The target is a twin-arginine translocation signal domain-containing protein from Paracoccaceae.

Target sequence: MWWSDRRGFLAAVGAVALAGCGFRPVYGPGGTGRALRNAVRADDPVSRADFQFLHALEDLLGRPTAPRFALDYRIETHERGGGVVQNFGATRVQLFGTLHFTLTDIGTGATLAEGEVAGNTVYSTTGTQLSTMTAAEDAELRLMRMLADSLVTRLYTEPGIPAE

Starting minibinder: SLFERIKRELIRYLRRRIRQNRKDIRQVQREIRQEEREEQQAKEQGKDDRYSRLYFKSEKEYLQEKLINNIIELIQNIILLKIVLAL

Computed backbone of the complex, before any changes:
């Protein structure tokens, strides 16, 4: 029993370590997460989505009080659903978002990471116009939080970002 | 009698929707006034930079769209009620 539990424990530890290999050790002294904290200056927001994304990003990374990295980003959203059968009835609308980004070292001008992250969420068009617009507002906010979280996760695993 | 029962229920429903639409419009108007107060407070605190101006512009434009869409729903329900009353 104890011998079998040790084998199971070691396999579980091994599985966590393997999952961690794709996710570089950003925890502890000099990890990527600490290099990003308070260090990412994003482009000025233009749309409501941009403001929502930046608020979520600042919640994750802090305000850029010591900027080391410049973040260029572009957010695109679109909706699917709400078809012709929504008269008098409920419908579900799927909201998709894609964040295109480039992270640059301010000091060197080098591109450290670039790509895109995507997400989606759902809301209901049931009820009044106000309740539908409120549901859409909440879905957009949730989507921007998803995109910010996905970006931060992607950056934490990016091998080109200096640990500090 | 079936027709008259259905008509009565539809009138009752549309009157409830119109009352709710008017409440919803007043709510959006309160949100607009709150946003205007917040903008004024930011100006008085000297936080009237480019970022702040873009933020409040974006919020006010959205709130105006929200108000217009709720007014349209009210108008649609009033027109429907007038049609049903004429049947």
């Amino acid at each position: 029993m104890w011998w079998s539990d040790r084998r199971g424990f070691l396999a579980a530890v091994g599985a966590v370590a393997l999952a961690g290999c794709g996710f570089r050790p950003v925890y502890g002294p000099g990890g990527t997460g600490r290099a990003l904290r308070n260090a990412v200056r994003a482009d000025d927001p233009v749309s409501r989505a941009d403001f929502q994304f930046l608020h979520a990003l600042e919640d994750l990374l802090g305000r850029p009080t010591a900027p080391r990295f410049a973040l260029d980003y572009r957010i695109e959203t679109h909706e699917r659903g709400g078809g012709v059968v929504q008269n008098f009835g409920a419908t579900r609308v799927q909201l998709f978002g894609t964040l295109h980004f480039t992270l640059t070292d301010i000091g060197t001008g080098a591109t450290l990471a670039e790509g895109e992250v995507a997400g989606n969420t759902v809301y209901s068009t049931t009820g009044t116009q106000l309740s539908t617009m409120t549901a859409a507002e909440d879905a957009e906010l949730r989507l921007m939080r998803m995109l910010a979280d996905s970006l931060v996760t992607r950056l934490y695993t990016e091998p080109g970002i200096p640990a500090e | 009698s079936l027709f008259e029962r259905i008509k009565r229920e539809l009138i009752r429903y549309l009157r409830r929707r119109i009352r709710q639409n008017r409440k919803d419009i007043r709510q959006v108007q309160r949100e607009i006034r709150q946003e205007e107060r917040e903008e004024q407070q930011a100006k008085e605190q000297g936080k009237d930079d480019r970022y702040s101006r873009l933020y409040f512009k974006s919020e006010k434009e959205y709130l105006q769209e929200k108000l217009i869409n709720n007014i349209i729903e009210l108008i649609q329900n009033i027109i429907l009620l007038k049609i049903v009353l004429a049947l």

All structures and effects on binding described here are computed estimates, with no experimental test behind them.

The first mutant carries Tyr55→Glu in the binder's second helix, and it is a far poorer predicted binder than the starting design. Tyr55 rests against the target's Phe51, whereas the glutamate mutant cannot be placed reliably on the target. A charged carboxylate is probably a poor substitute for an aromatic ring beside this nonpolar side chain. The starting design remains the incumbent, the best so far and the basis for the next mutant.

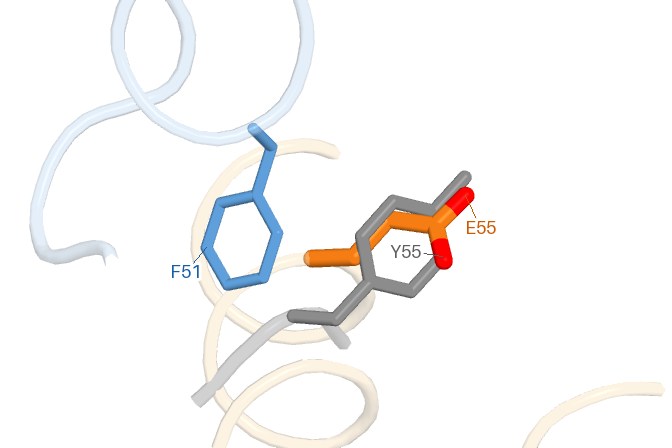
Tyr55→Glu overlaid on the incumbent's pose, with the old side chain in gray, the new one in orange and the target's Phe51 in blue. These views use one predicted model apiece and draw its polar contacts as dashes; the description keeps to bonds found in a majority of the models.

Glu59→Lys, one turn along the same helix, is predicted to impair binding severely. Glu59 forms a salt bridge with the target's Arg48, and reversing its charge leaves no convincing bound arrangement. The likely cause is that attraction to the arginine becomes repulsion.

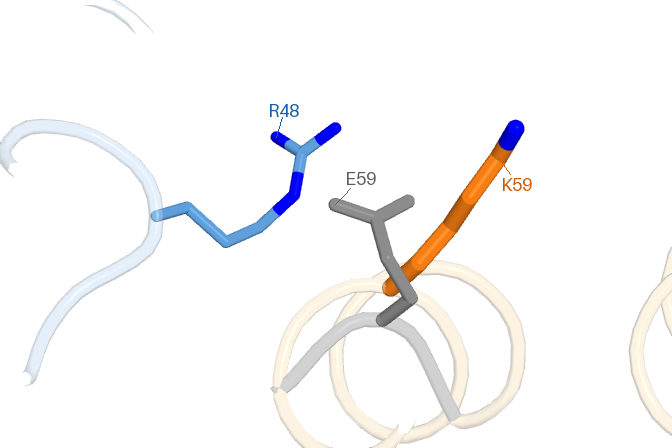
Glu59→Lys beside the target's Arg48, overlaid on the incumbent's pose.

In the binder's first helix, Asp24→Pro underperforms by a wide margin in silico. Asp24 hydrogen-bonds to Thr128 in a target loop and touches the neighboring Leu130. With proline, the binder's placement becomes uncertain. Proline's side chain cannot make that hydrogen bond, and it may also distort the helix.

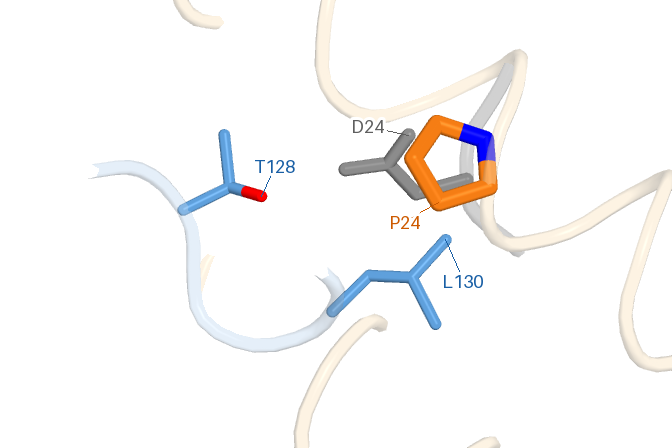
Asp24→Pro in the incumbent's pose, with the target's Thr128 and Leu130.

Gln27→His, also in the first helix, leaves predicted binding essentially unchanged. Both side chains lie against the target's Leu130, suggesting that either can supply the surface needed here. The binder's Tyr55 and Phe56 pick up contacts with the target's Leu10, but there is no clear net benefit, and the incumbent keeps Gln27.

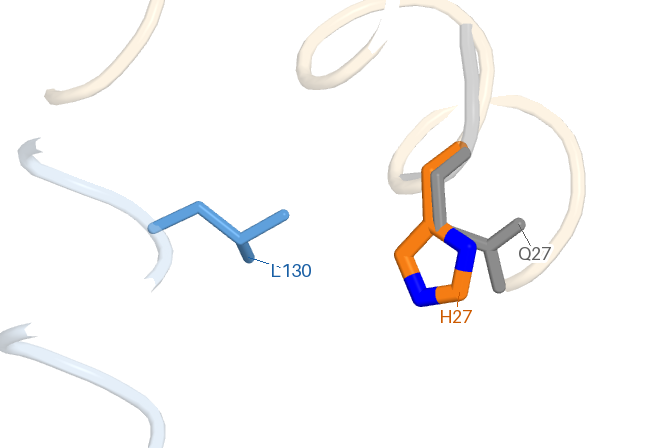
Gln27→His next to the target's Leu130, with the incumbent overlaid on the mutant's pose.

Back in the second helix, Arg50→Asn is computed to be strongly unfavorable. Arg50 makes a salt bridge with Asp44 in a target loop, while the mutant has no well-defined docking position. Asparagine is neutral and much shorter, so it presumably lacks both the charge and the reach to hold this loop.

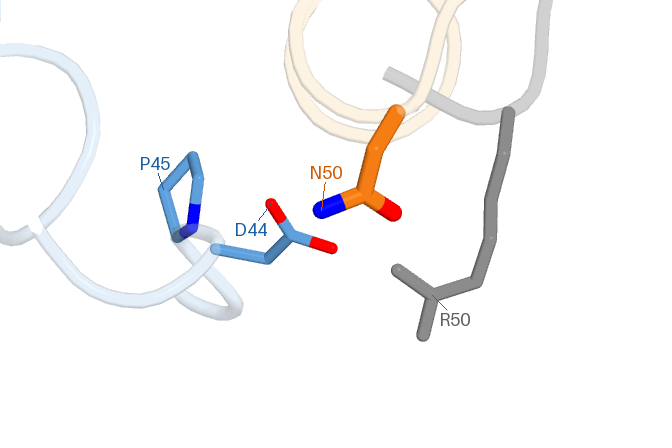
Arg50→Asn near the target's Asp44 and Pro45, shown in the incumbent's pose.

The Tyr62→Gln mutant is predicted to bind much more weakly. From the second helix, Tyr62 nestles against the target's Arg48, Met133 and Glu137 and hydrogen-bonds to that glutamate, linking separate helical stretches of the target. No trustworthy complex emerges with glutamine. It can form hydrogen bonds too, but probably cannot replace the ring's broad surface or put a polar group in the same spot.

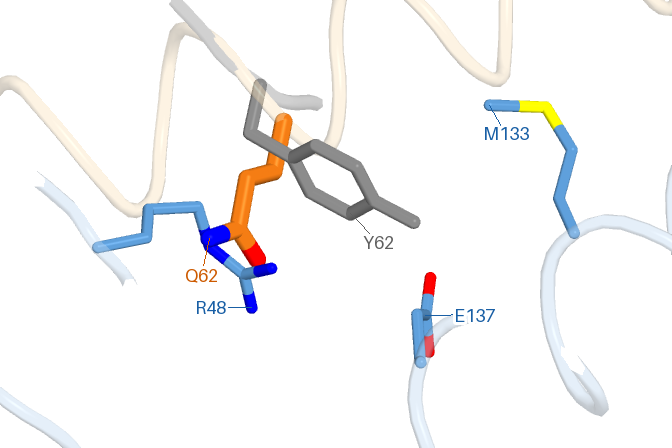
Tyr62→Gln in the incumbent's pose, among the target's Arg48, Met133 and Glu137.

Asp24→Ser, in the first helix, makes a much poorer predicted binder. Where aspartate engages the target's Thr128 and Leu130, serine leaves the whole binding arrangement in doubt. Since serine is far less disruptive to a helix than proline, backbone distortion alone is unlikely to explain both results. The shared loss of the carboxylate that accepts a hydrogen bond from Thr128 is a more plausible reason.

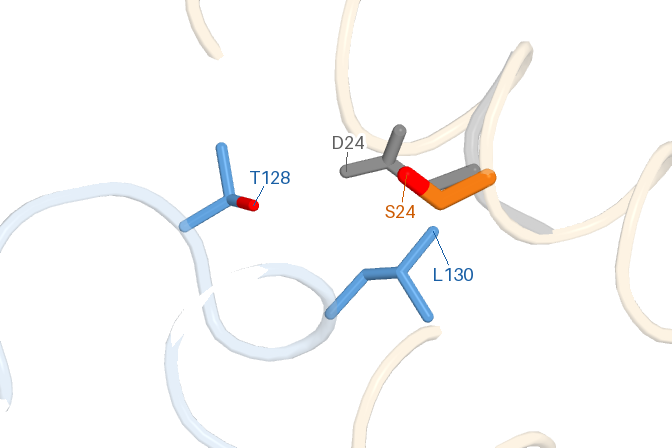
Asp24→Ser with the target's Thr128 and Leu130, overlaid on the incumbent's pose.

Lys66→Arg, in the second helix, greatly underperforms the incumbent in silico. Lys66 lies along the target's Leu130 and Met133 and ends in a salt bridge with Glu137. Arginine preserves the positive charge, yet the mutant finds no dependable position on the target. Its wide, flat guanidinium group may fit poorly in a space that suits the slimmer lysine.

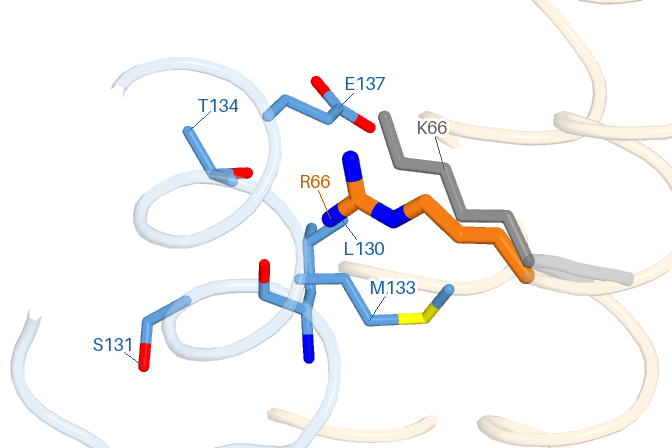
Lys66→Arg in the incumbent's pose, with the target's Leu130, Ser131, Met133, Thr134 and Glu137.

Farther along that helix, Glu73→Trp is predicted to impair binding. Glu73 sits against the target's Thr128 and Gln129, where a loop enters a helix, and hydrogen-bonds to the Gln129 backbone. The mutant's contacts are too uncertain to interpret. Exposed backbone NH groups at the start of a helix often welcome a carboxylate, and a bulky indole is unlikely to fill that role.

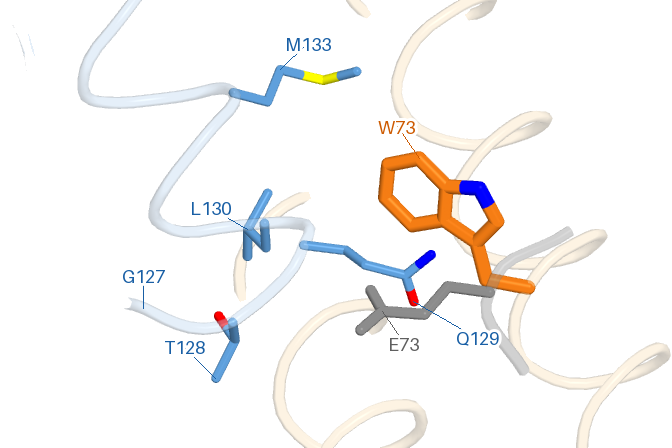
Glu73→Trp and the target's Gly127, Thr128, Gln129, Leu130 and Met133.

Asn70→Leu, one turn back, is computed to be unfavorable. Asn70 contacts the target's Gln129 and Leu130 and makes a hydrogen bond to the Leu130 backbone. Leucine is roughly similar in shape but has no polar group, and its mutant cannot be docked with any certainty. This suggests that the backbone hydrogen bond is worth more here than extra hydrophobic surface.

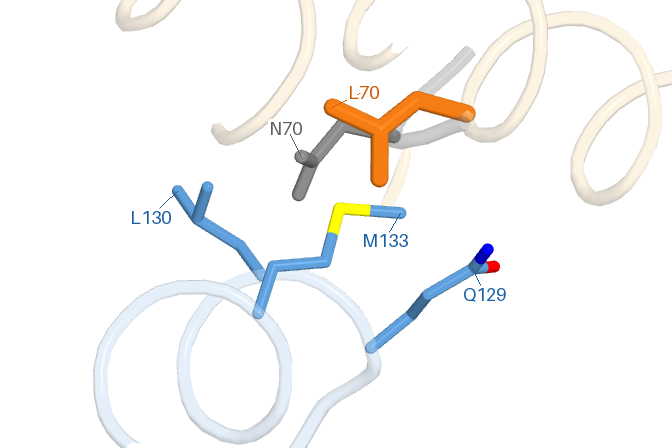
Asn70→Leu alongside the target's Gln129, Leu130 and Met133.

Next door on the binder, Asn69→Leu is predicted to improve binding greatly. Asn69 touches only the target's Gln129, while leucine also reaches Met133, and the binder shifts on the target. Leucine offers more nonpolar surface and favors a helix more than asparagine does, and either property could help the binder settle against this target helix. The mutant replaces the starting design as the incumbent.

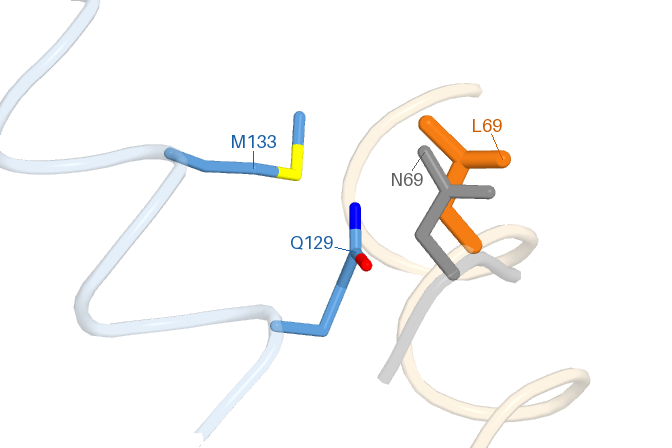
Asn69→Leu with the target's Gln129 and Met133.

Leu69→Gln performs about the same in silico as this new incumbent. Glutamine keeps the contact with the target's Gln129 but loses Met133, so neither that methionine contact nor a purely hydrophobic side chain seems essential at this position. What leucine and glutamine share, somewhat more bulk and a stronger helix preference than asparagine, may better explain the earlier gain. Leu69 is retained.

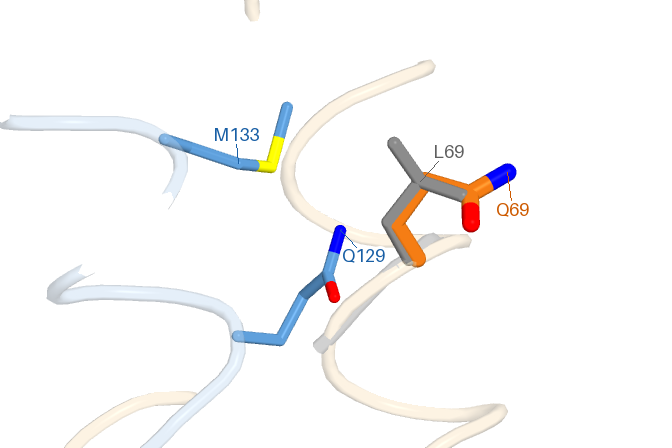
Leu69→Gln near the target's Gln129 and Met133, with the incumbent overlaid on the mutant's pose.

With Tyr51→Ile, early in the binder's second helix, the design is predicted to bind more tightly. In the incumbent, this tyrosine leans on the target's Pro45 and Phe51, whereas isoleucine meets the target's Asp44 and Pro45. A compact, branched side chain may fit the loop more snugly, although the exchange of contacts does not by itself explain the gain. Ile51 joins Leu69 in the incumbent.

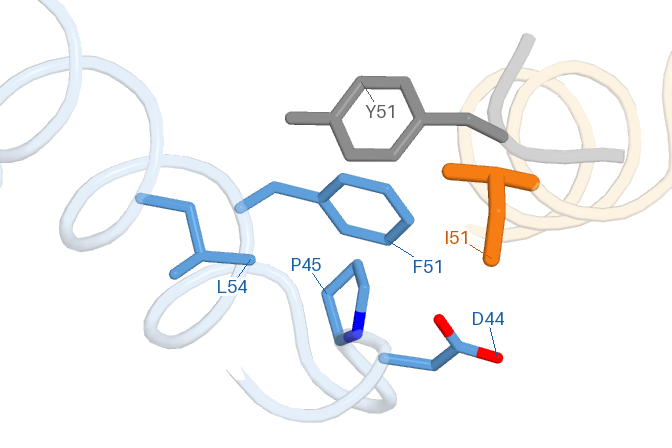
The binder's Tyr51→Ile with the target's Asp44, Pro45, Phe51 and Leu54.

Asn70→Gln, in the second helix, yields a far poorer predicted binder. Glutamine still touches the target's Leu130 but loses the hydrogen bond to its backbone and the contact with Gln129. The binder shifts: its Leu69 parts from Gln129, and its Glu73 loses both the Thr128 contact and the bond to the Gln129 backbone.

Elsewhere, the binder's Glu35 gains a salt bridge with the target's Arg6, and the binder's Tyr55 and Phe56 meet the target's Phe9 and Leu10, respectively, without making up the loss. Together with the leucine result at position 70, this suggests a need for a polar group at just asparagine's reach. Asn70 stays.

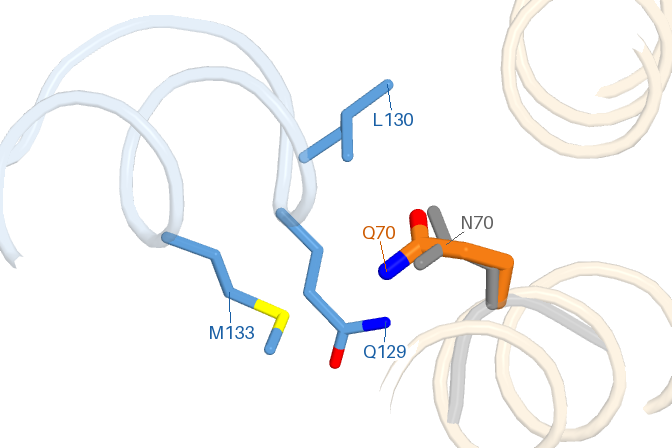
Asn70→Gln by the target's Gln129, Leu130 and Met133, with the incumbent overlaid on the mutant's pose.

Ser58→Ile, also in the second helix, outperforms the incumbent in silico. Serine only grazes the target's Ser47 and Arg48, while isoleucine sits firmly against both. The binder shifts, and its Ile51 now reaches the target's Phe51 as well. The larger nonpolar side chain probably fills space that serine leaves open where the target's loop joins a helix. Ile58 is carried forward.

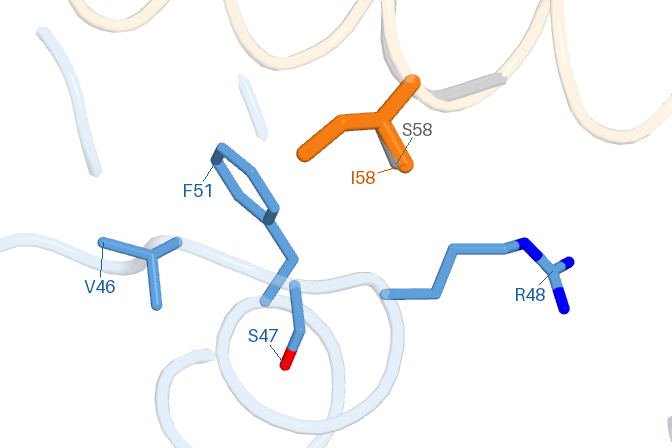
Ser58→Ile among the target's Val46, Ser47, Arg48 and Phe51, with the Ser58 binder overlaid on the mutant's pose.

The best design of the series combines Tyr51→Ile, Ser58→Ile and Asn69→Leu. It is a far better predicted binder than the starting design, and its interface is modeled with confidence.

Final sequence: SLFERIKRELIRYLRRRIRQNRKDIRQVQREIRQEEREEQQAKEQGKDDRISRLYFKIEKEYLQEKLILNIIELIQNIILLKIVLAL

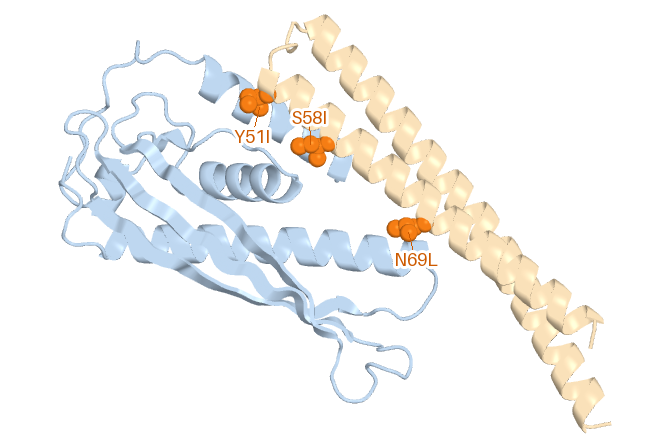
The whole final complex, with the target in pale blue, the binder in pale orange and its Ile51, Ile58 and Leu69 side chains as orange spheres.

For this target, the predictions favor a binder helix that spans two patches, combining precisely placed polar groups with close packing. At the patch running from the target's Asp44 to Phe51, they favor complementary charges: binder Arg50 opposite Asp44, and binder Glu59 opposite Arg48. Around these, they favor the aromatic Tyr55 against the target's Phe51, and branched nonpolar side chains at binder positions 51 and 58.

At the patch from the target's Thr128 to Glu137, the preferred binder residues are Tyr62 and Lys66, each touching Met133 and making a polar interaction with Glu137. The binder's Asp24 hydrogen-bonds to Thr128, while its Asn70 and Glu73 bond to the adjoining target backbone. There is more latitude at binder position 69, where helix-friendly leucine and glutamine do about equally well, and at position 27, which accepts glutamine or histidine. The final model also pairs binder Glu35 with the target's Arg6, though no mutant isolates its contribution.

The predictions argue against reversing or removing the paired charges, trading Tyr55 or Tyr62 for smaller polar residues, replacing Asp24 with proline or serine, and putting hydrophobic side chains where the target's backbone offers hydrogen bonds. Even conservative swaps call for care: Lys66→Arg keeps the charge and Asn70→Gln keeps the amide, yet both are predicted to weaken binding sharply.